The starting design is a 126-residue nanobody modelled against Tail protein X from Chryseobacterium sp. 7. Its CDR2 lies along a strand near the target's N-terminus, while CDR3 reaches across to a nearby helix. All structures and effects on binding here are computed, and none has been tested by experiment.

Target sequence: MADTIQYITQDGERWDSISWKMYGTVREIPRLISANPQVPISERLKAGTVLVVPVLESYNLKTDKDQLPPWKQ

Starting nanobody: QVQLQESGGGLVQAGGSLRLSCAASERLSSLDAMGWFRQGPGKEREFAAAISLTEPLLYYADSVKGRFTISRDNDKNTVYLQMNSLKPDDTAVYYCAASRRGNRFRYSREEKYDYWGQGTQVTVSS

Computed backbone of the complex, before any changes:
């Protein structure tokens, strides 16, 4: 069962800002663009644009990297 | 503490539309999310749609995407579920739920919701 997360843009929002907001990184911009082929490729998006935001398992891996290093256990 | 009151359910023919409303007993700005779950005859309750009240995020189960639209009216402390192109499989009791916990990626999960309404029946005839 795959749930869909949609992001509703404000006028002038950028792909990099949305990637940073949703994932904490700009490296996921290609994934956002690929999930939204109906959206014209543009540096800035018009208000009210509906974007599909993929849920990424790598977000949980960042939490795992916050564990204490082994030598401090 | 937060009371939720659903309305708008009823009987409708396949292909028809209904709009459900969920009025909250406090301002929507005090909540993190509101959503709709549904339980059909002989089935477990399942997620339908949700809206974050703090971020511009909407959530839809794959089974309703493109047919259902969730929205909010801050002045009326109400969240709406517009249901279009209804099918007999959409027959269910629809429950409104609210969350006071931030969880951007998990609002499709029942356990993230602290407050629940009593439900409203939607019946779609073929």
């Amino acid at each position: 069962m795959a749930d869909t997360i949609q992001y509703i843009t404000q006028d002038g929002e950028r792909w990099d800002s949305i990637s940073w907001k949703m994932y904490g990184t700009v490296r996921e911009i290609p994934r956002l663009i690929s999930a939204n082929p109906q959206v014209p490729i543009s540096e800035r998006l018009k208000a009210g644009t509906v974007l599909v935001v993929p849920v990424l398992e790598s977000y949980n891996l960042k939490t795992d990297k916050d564990q204490l290093p082994p030598w401090k256990q | 503490q937060v009371q939720l009151q659903e309305s708008g359910g009823g009987l409708v023919q396949a292909g028809g539309s209904l709009r459900l409303s969920c009025a909250a007993s406090e301002r929507l700005s005090s909540l993190d999310a509101m959503g709709w779950f549904r339980q059909g005859p002989g089935k477990e309750r399942e997620f339908a749609a949700a809206i974050s009240l703090t971020e511009p995020l909407l959530y839809y189960a794959d089974s309703v995407k493109g047919r259902f639209t969730i929205s909010r009216d801050n002045d009326k402390n109400t969240v709406y579920l517009q249901m279009n192109s209804l099918k007999p499989d959409d027959t269910a009791v629809y429950y409104c739920a609210a969350s006071r916990r931030g969880n951007r990626f998990r609002y499709s999960r029942e356990e993230k919701y602290d407050y629940w309404g009593q439900g409203t029946q939607v019946t779609v005839s073929s």

Numbering runs sequentially along each chain, with no antibody scheme. The binder's Pro56, Leu58 and Tyr60 form backbone-to-backbone hydrogen bonds with the target's Ile8, Gln6 and Thr4, respectively. Between them, binder Leu57 rests on target Tyr7 and Met22, and binder Tyr59 on target Ile5. In CDR3, Phe105 sits on a hydrophobic patch, Arg104 meets the helix, and Ser108 hydrogen-bonds to target Asp3. Each mutant is built on and compared with the incumbent, the best design so far.

## Mutant 1: R106Y

Arg106, in the binder's CDR3, only grazes target Asn60. With tyrosine there, predicted binding is essentially unchanged, and the starting design remains the incumbent. The new ring lies against target Pro69, a contact that apparently adds little.

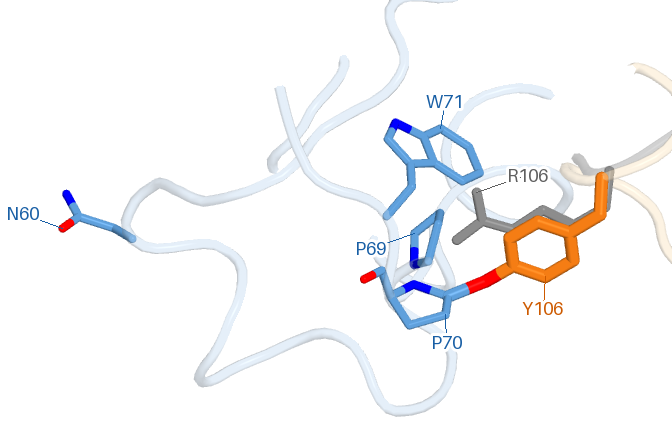
R106Y near target Asn60, Pro69, Pro70 and Trp71, with the old side chain gray, the new one orange and target residues blue. Only one of the repeated predictions is pictured each time, with dashes for its possible hydrogen bonds; the discussion ignores those that don't recur across predictions.

## Mutant 2: L57A

Alanine replaces the CDR2 leucine that rests on target Tyr7 and Met22. The predicted effect is strongly negative. The model finds no reliable placement for the binder, probably because a methyl group cannot fill the space leucine occupied.

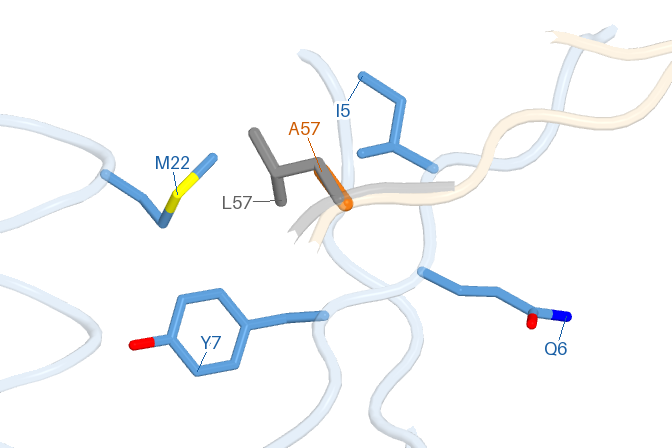
L57A laid onto the earlier pose, with target Ile5, Gln6, Tyr7 and Met22.

## Mutant 3: L57H

The same Leu57, against target Tyr7 and Met22, becomes histidine. This mutant is far less likely to bind, by the model, and its position on the target is uncertain. Histidine has bulk, but a flat, polar ring seems a poor match for this hydrophobic spot.

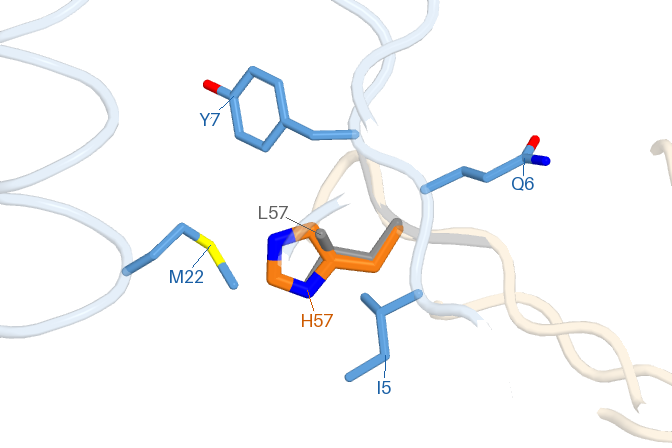
L57H overlaid on the earlier pose beside target Tyr7 and Met22.

## Mutant 4: L57G

Glycine removes the side chain with which binder Leu57 touches target Tyr7 and Met22. Predicted binding is greatly reduced, and no convincing complex emerges. The loss of hydrophobic contact is a likely cause, perhaps compounded by a looser backbone.

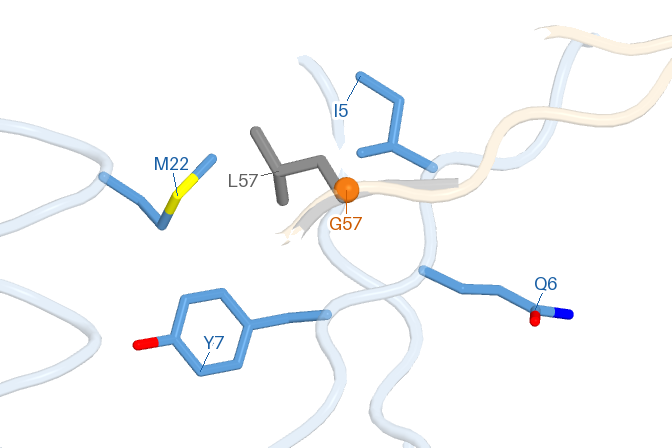
L57G placed on the earlier pose, facing target Tyr7 and Met22.

## Mutant 5: L58N

Binder Leu58 pairs its backbone with target Gln6 and leans on target Ile8. Changing it to asparagine has a negative predicted effect. The binding geometry is left in doubt. Asparagine could in principle keep the backbone bond, so the cost may come from putting a polar amide beside isoleucine.

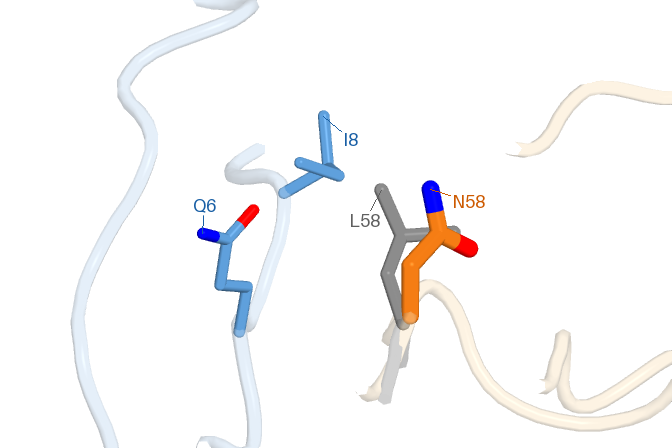
L58N laid onto the earlier pose, with target Gln6 and Ile8.

## Mutant 6: L57M

Methionine takes over from binder Leu57 next to target Tyr7 and Met22. Predicted binding is reduced, though less than with alanine, histidine or glycine, and the pose is again unreliable. A flexible hydrophobic chain may partly stand in for leucine without reproducing its branched shape.

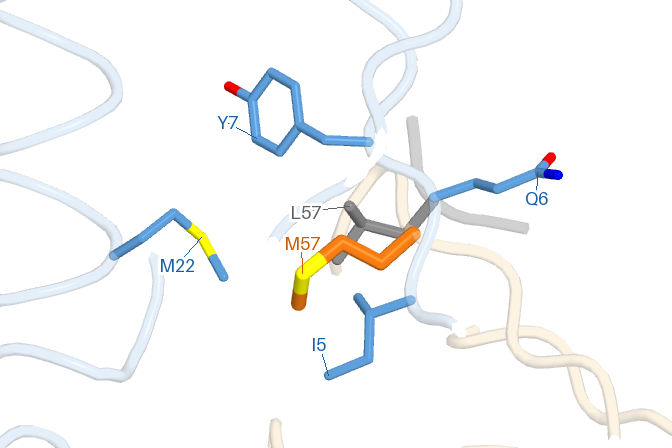
L57M among target Ile5, Gln6, Tyr7 and Met22.

## Mutant 7: L58V

Valine shortens binder Leu58, the partner of target Gln6 and Ile8. By the model, the mutant is much less likely to bind, and it has no well-defined interface. Hydrophobicity alone appears insufficient. Valine branches closer to the backbone than leucine does, whereas asparagine, which costs less, roughly shares leucine's outline.

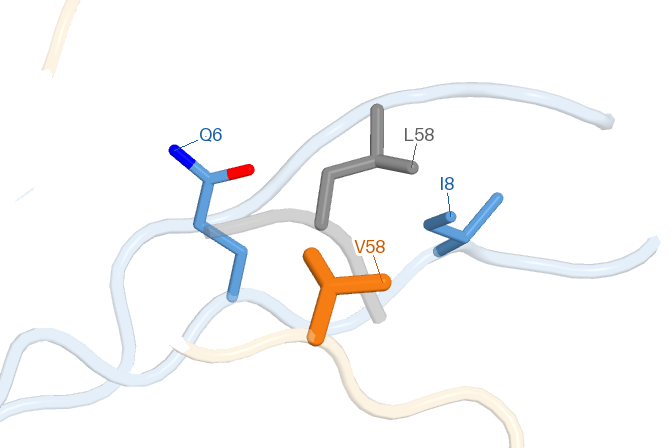
L58V next to target Gln6 and Ile8.

## Mutant 8: P56N

Pro56 in CDR2 nestles against target Tyr7 and Ile8 and makes a backbone hydrogen bond to the latter. Substituting asparagine sharply reduces predicted binding. The model cannot place this mutant with confidence. Proline offers both a nonpolar ring and a restrained backbone, and losing either could matter.

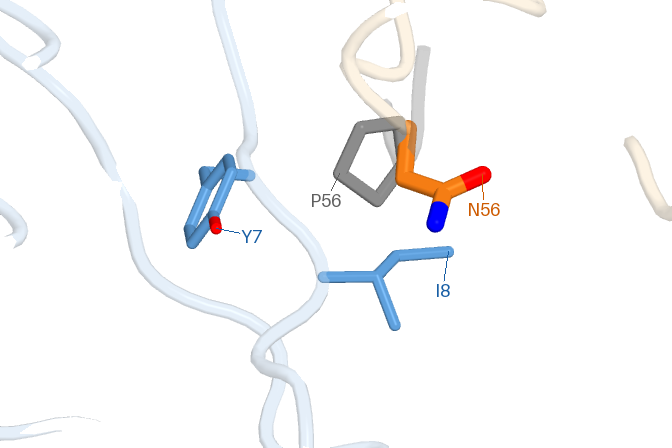
P56N beside target Tyr7 and Ile8.

## Mutant 9: P56L

Binder Pro56, on target Tyr7 and Ile8, is exchanged for leucine. The predicted effect is negative and large, with no dependable pose. Since leucine is also nonpolar, the result suggests that proline's compact shape or rigidity is what counts.

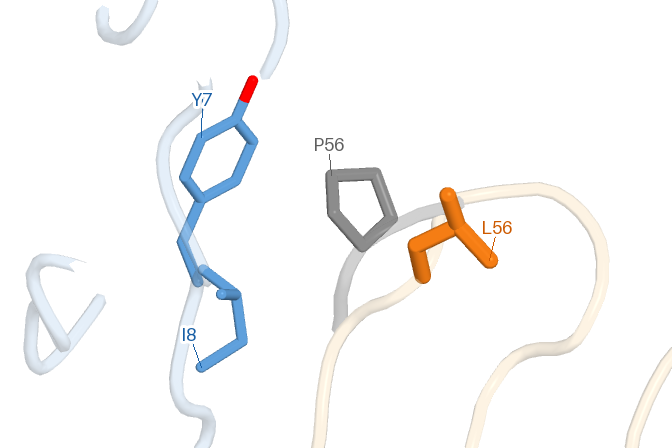
L56 of the P56L mutant overlaid on the earlier pose, with target Tyr7 and Ile8.

## Mutant 10: P56G

Glycine takes away the ring that binder Pro56 presents to target Tyr7 and Ile8. Binding becomes far less likely, by the model, and the arrangement of the chains is uncertain. As with asparagine and leucine, CDR2 may no longer be held in shape to meet the target strand.

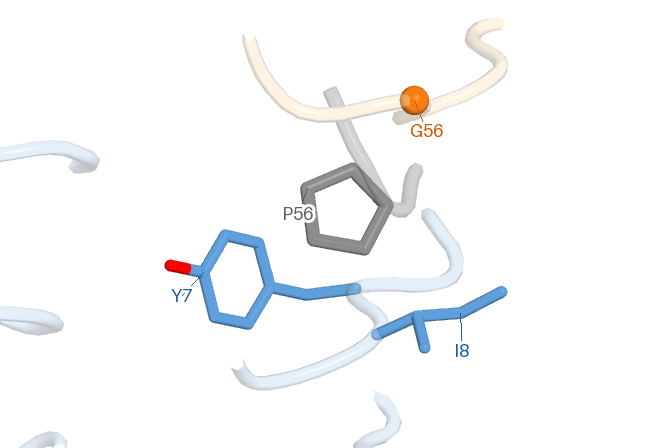
P56G facing target Tyr7 and Ile8.

## Mutant 11: L58G

Binder Leu58, which bonds to target Gln6 and covers Ile8, is cut back to glycine. Predicted binding is severely reduced, so the starting design is still the incumbent. No trustworthy complex results, which suggests that the backbone pairing needs support from a well-fitting side chain.

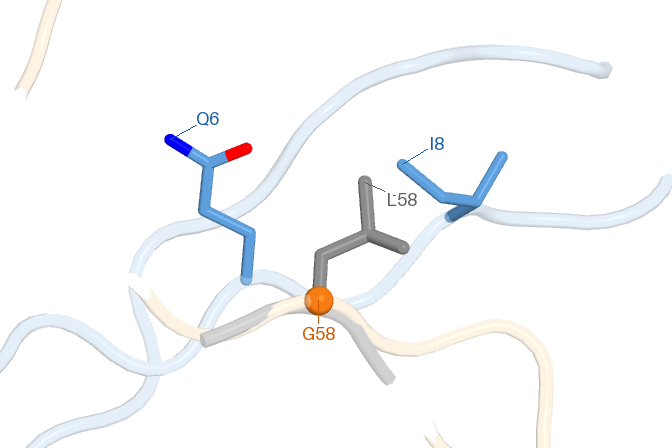
L58G placed on the earlier pose near target Gln6 and Ile8.

## Mutant 12: F105W

Phe105 in CDR3 touches the target's Ile5, Met22, Tyr23, Val55 and Tyr59. With tryptophan in its place, predicted binding is improved, and this mutant becomes the incumbent.

Trp105 keeps the contacts with target Ile5, Met22, Tyr23 and Val55, and exchanges target Tyr59 for Val53. This broad patch of aliphatic and aromatic side chains suits a flat, largely nonpolar group, and the bigger indole ring probably covers it more fully.

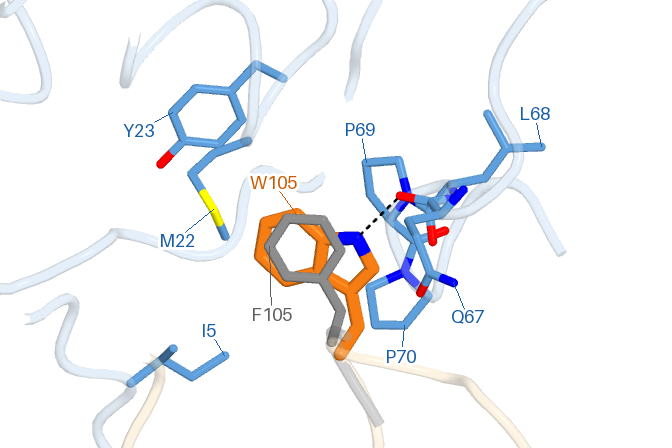
F105W with target Ile5, Met22, Tyr23 and the stretch from Gln67 to Pro70.

## Mutant 13: S108R

On the F105W background, arginine replaces CDR3's Ser108, which touches and hydrogen-bonds to target Asp3. The predicted effect is positive, making F105W+S108R the incumbent.

Arg108 hydrogen-bonds to the backbone of target Thr4. Meanwhile, binder Tyr60 and Lys65 lose their backbone bond and their packing, respectively, with Thr4, and Trp105 trades target Val53 back for target Tyr59. Arginine's reach may help, as may its positive charge near Asp3, although this structure shows no salt bridge between them.

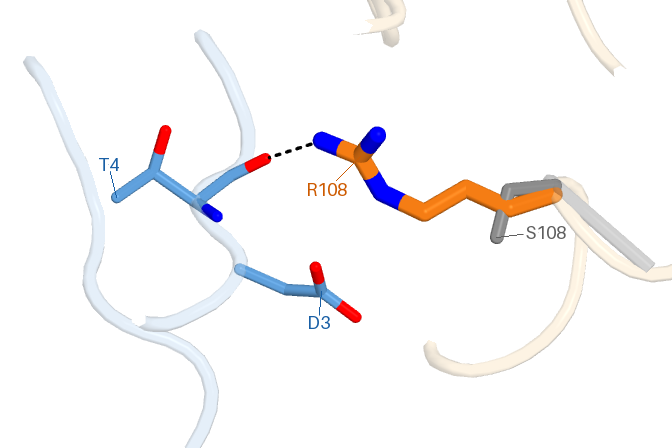
S108R near target Asp3 and Thr4, with the old binder laid onto the new pose.

## Mutant 14: R106Y

In the current incumbent, binder Arg106 lies against target Asn60, Leu61 and Asp64 and hydrogen-bonds to the Leu61 backbone. Tyrosine is tried here again, and predicted binding is reduced.

Tyr106 retains only the Asn60 contact, and a salt bridge from binder Lys112 to target Asp64 disappears too. A substitution that was neutral earlier now carries a cost, presumably because the arginine has more to lose in this background.

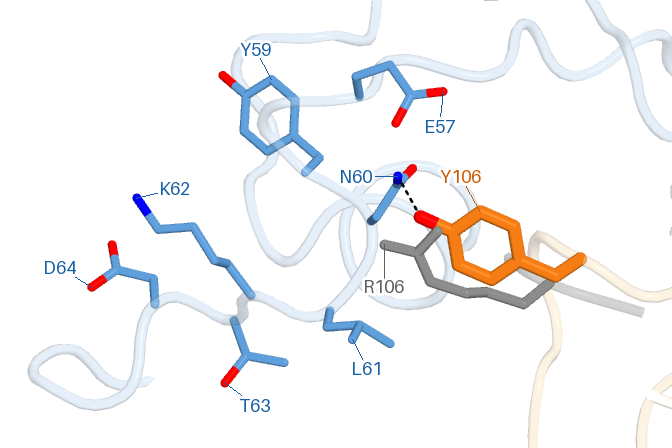
R106Y along the target segment that includes Asn60, Leu61 and Asp64.

## Mutant 15: Y59S

The binder's own Tyr59, in CDR2, rests on target Ile5 and is changed to serine. The mutant is much less likely to bind, by the model, and settles into no clear pose. Serine keeps a hydroxyl, but probably cannot make up for the ring's reach and surface.

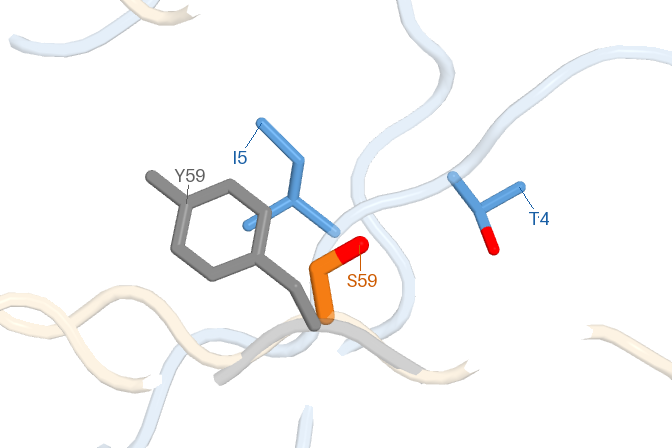
Y59S laid onto the earlier pose, with target Thr4 and Ile5.

## Mutant 16: Y59F

Phenylalanine removes just the hydroxyl from binder Tyr59, leaving the ring that meets target Ile5. The predicted effect is strongly negative.

Phe59 still touches Ile5, but the binder shifts. Its Tyr60 regains the backbone bond with target Thr4, and Arg108 forms a salt bridge with target Asp3. However, Trp105 loses target Tyr23 and Val55, and Leu57 loses a contact it had acquired with target Ile5. That lost hydrophobic packing may outweigh the polar gains, though the contacts do not explain why the hydroxyl matters.

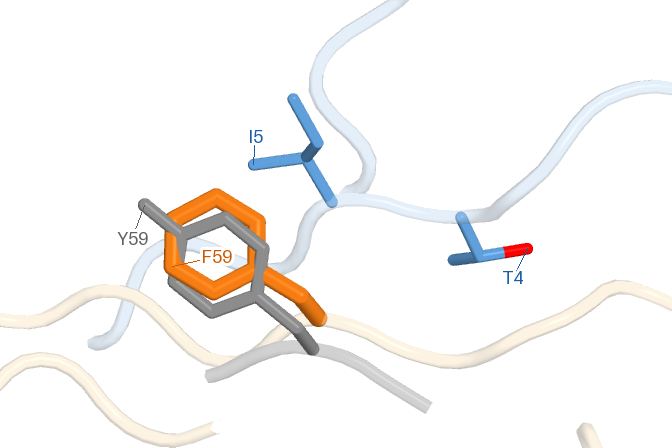
Y59F beside target Thr4 and Ile5.

## Mutant 17: R101T

Threonine replaces Arg101, a CDR3 residue that just brushes target Asp66. Predicted binding is about the same, and F105W+S108R stays the incumbent. Thr101 makes no consistent contact with the target, and binder Lys112 loses its salt bridge with target Asp64. Both interactions seem dispensable here.

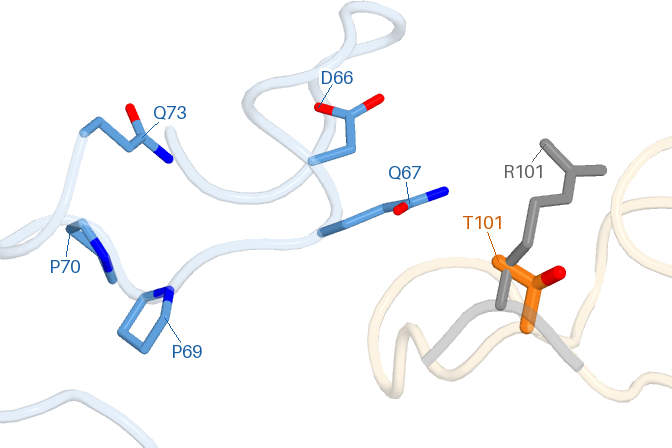
R101T near target Asp66, Gln67, Pro69, Pro70 and Gln73.

## Mutant 18: R104L

Arg104 in CDR3 hydrogen-bonds to the backbone of target Lys21 and lies against Met22. Leucine at this position makes the design more likely to bind, by the model, and R104L+F105W+S108R becomes the incumbent.

Leu104 touches target Met22 and Gln67, and the pose moves. Binder Glu55 now meets target Lys21 in a salt bridge, and Tyr60 recovers its backbone bond with target Thr4. In exchange, Leu57 leaves target Ile5, and Arg106 and Arg108 give up their bonds to the backbones of target Leu61 and Thr4. Leucine plausibly suits the nonpolar methionine, and removing a positive charge near Lys21 may help Glu55 approach. With so much rearranging, no single contact can take the credit.

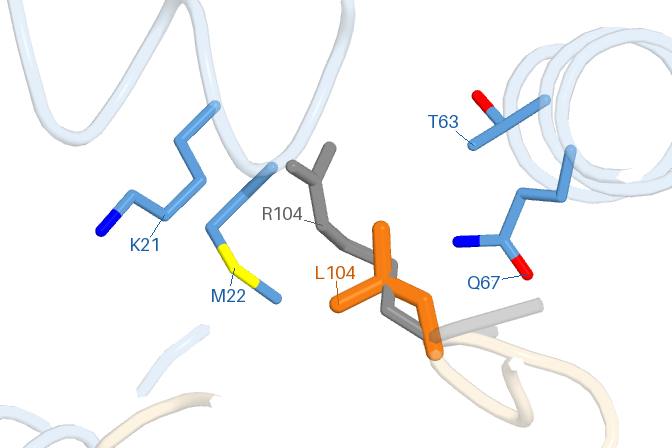
R104L with target Lys21, Met22, Thr63 and Gln67.

## Mutant 19: Y59N

Binder Tyr59, still against target Ile5, becomes asparagine. Predicted binding is greatly reduced, and the incumbent stands. The model offers no reliable docking arrangement. Taken with serine and phenylalanine, this suggests that neither a small polar group nor the bare ring can replace the whole tyrosine.

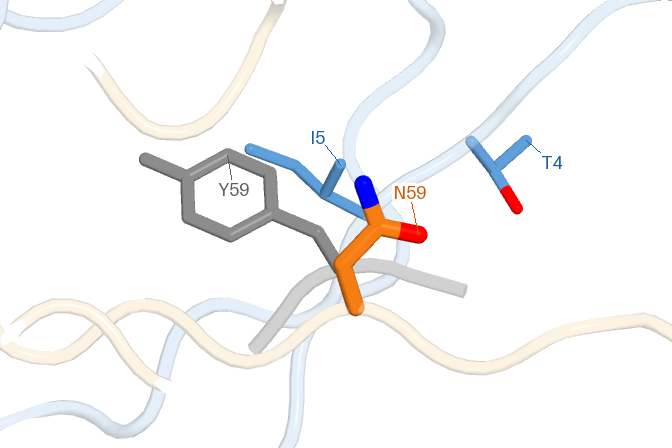
Y59N next to target Thr4 and Ile5.

## What this target wants

The best design overall is R104L+F105W+S108R, with predicted binding much improved over the start and a confidently modelled interface.

Final nanobody: QVQLQESGGGLVQAGGSLRLSCAASERLSSLDAMGWFRQGPGKEREFAAAISLTEPLLYYADSVKGRFTISRDNDKNTVYLQMNSLKPDDTAVYYCAASRRGNLWRYRREEKYDYWGQGTQVTVSS

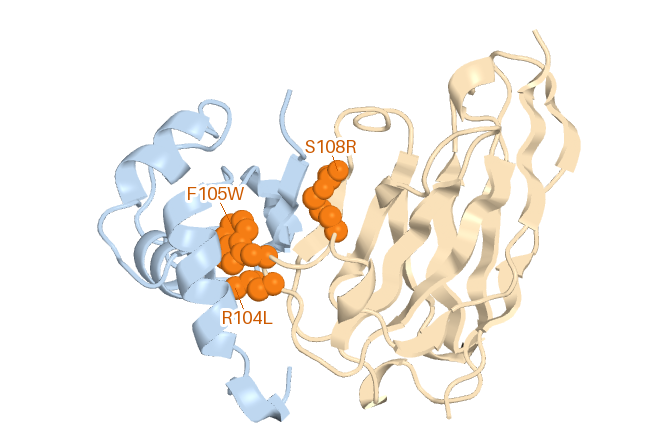
The whole final complex, with the target pale blue, the binder pale orange and the side chains of R104L+F105W+S108R as orange spheres.

The predictions favor a binder that pairs its backbone with the target strand from Thr4 to Ile8 and supports that pairing with closely fitting side chains. In CDR2, this means a rigid proline at 56 against target Tyr7 and Ile8, leucine at 57 against Tyr7 and Met22, leucine at 58 over Ile8, and tyrosine at 59, hydroxyl included, on Ile5.

In CDR3, they favor a hydrophobic leucine at 104 beside target Met22, and a large aromatic, tryptophan, at 105 on target Ile5, Met22, Tyr23 and Val55. In the final model, Trp105 also hydrogen-bonds to the Met22 backbone. Complementary charges flank this core, with binder Arg108 paired to target Asp3 and binder Glu55 to target Lys21. Binder Tyr107 also hydrogen-bonds to Asp3, though neither it nor Glu55 is probed by substitution.

The changes to avoid, by the model, are those that shrink, loosen or add polarity to binder positions 56 to 59, where even conservative swaps such as L57M, L58V and Y59F reduce predicted binding. Arg106 is best kept once it engages the target, while position 101 tolerates threonine. The predicted gains come from preserving the CDR2 strand and refining the CDR3 side chains beside it.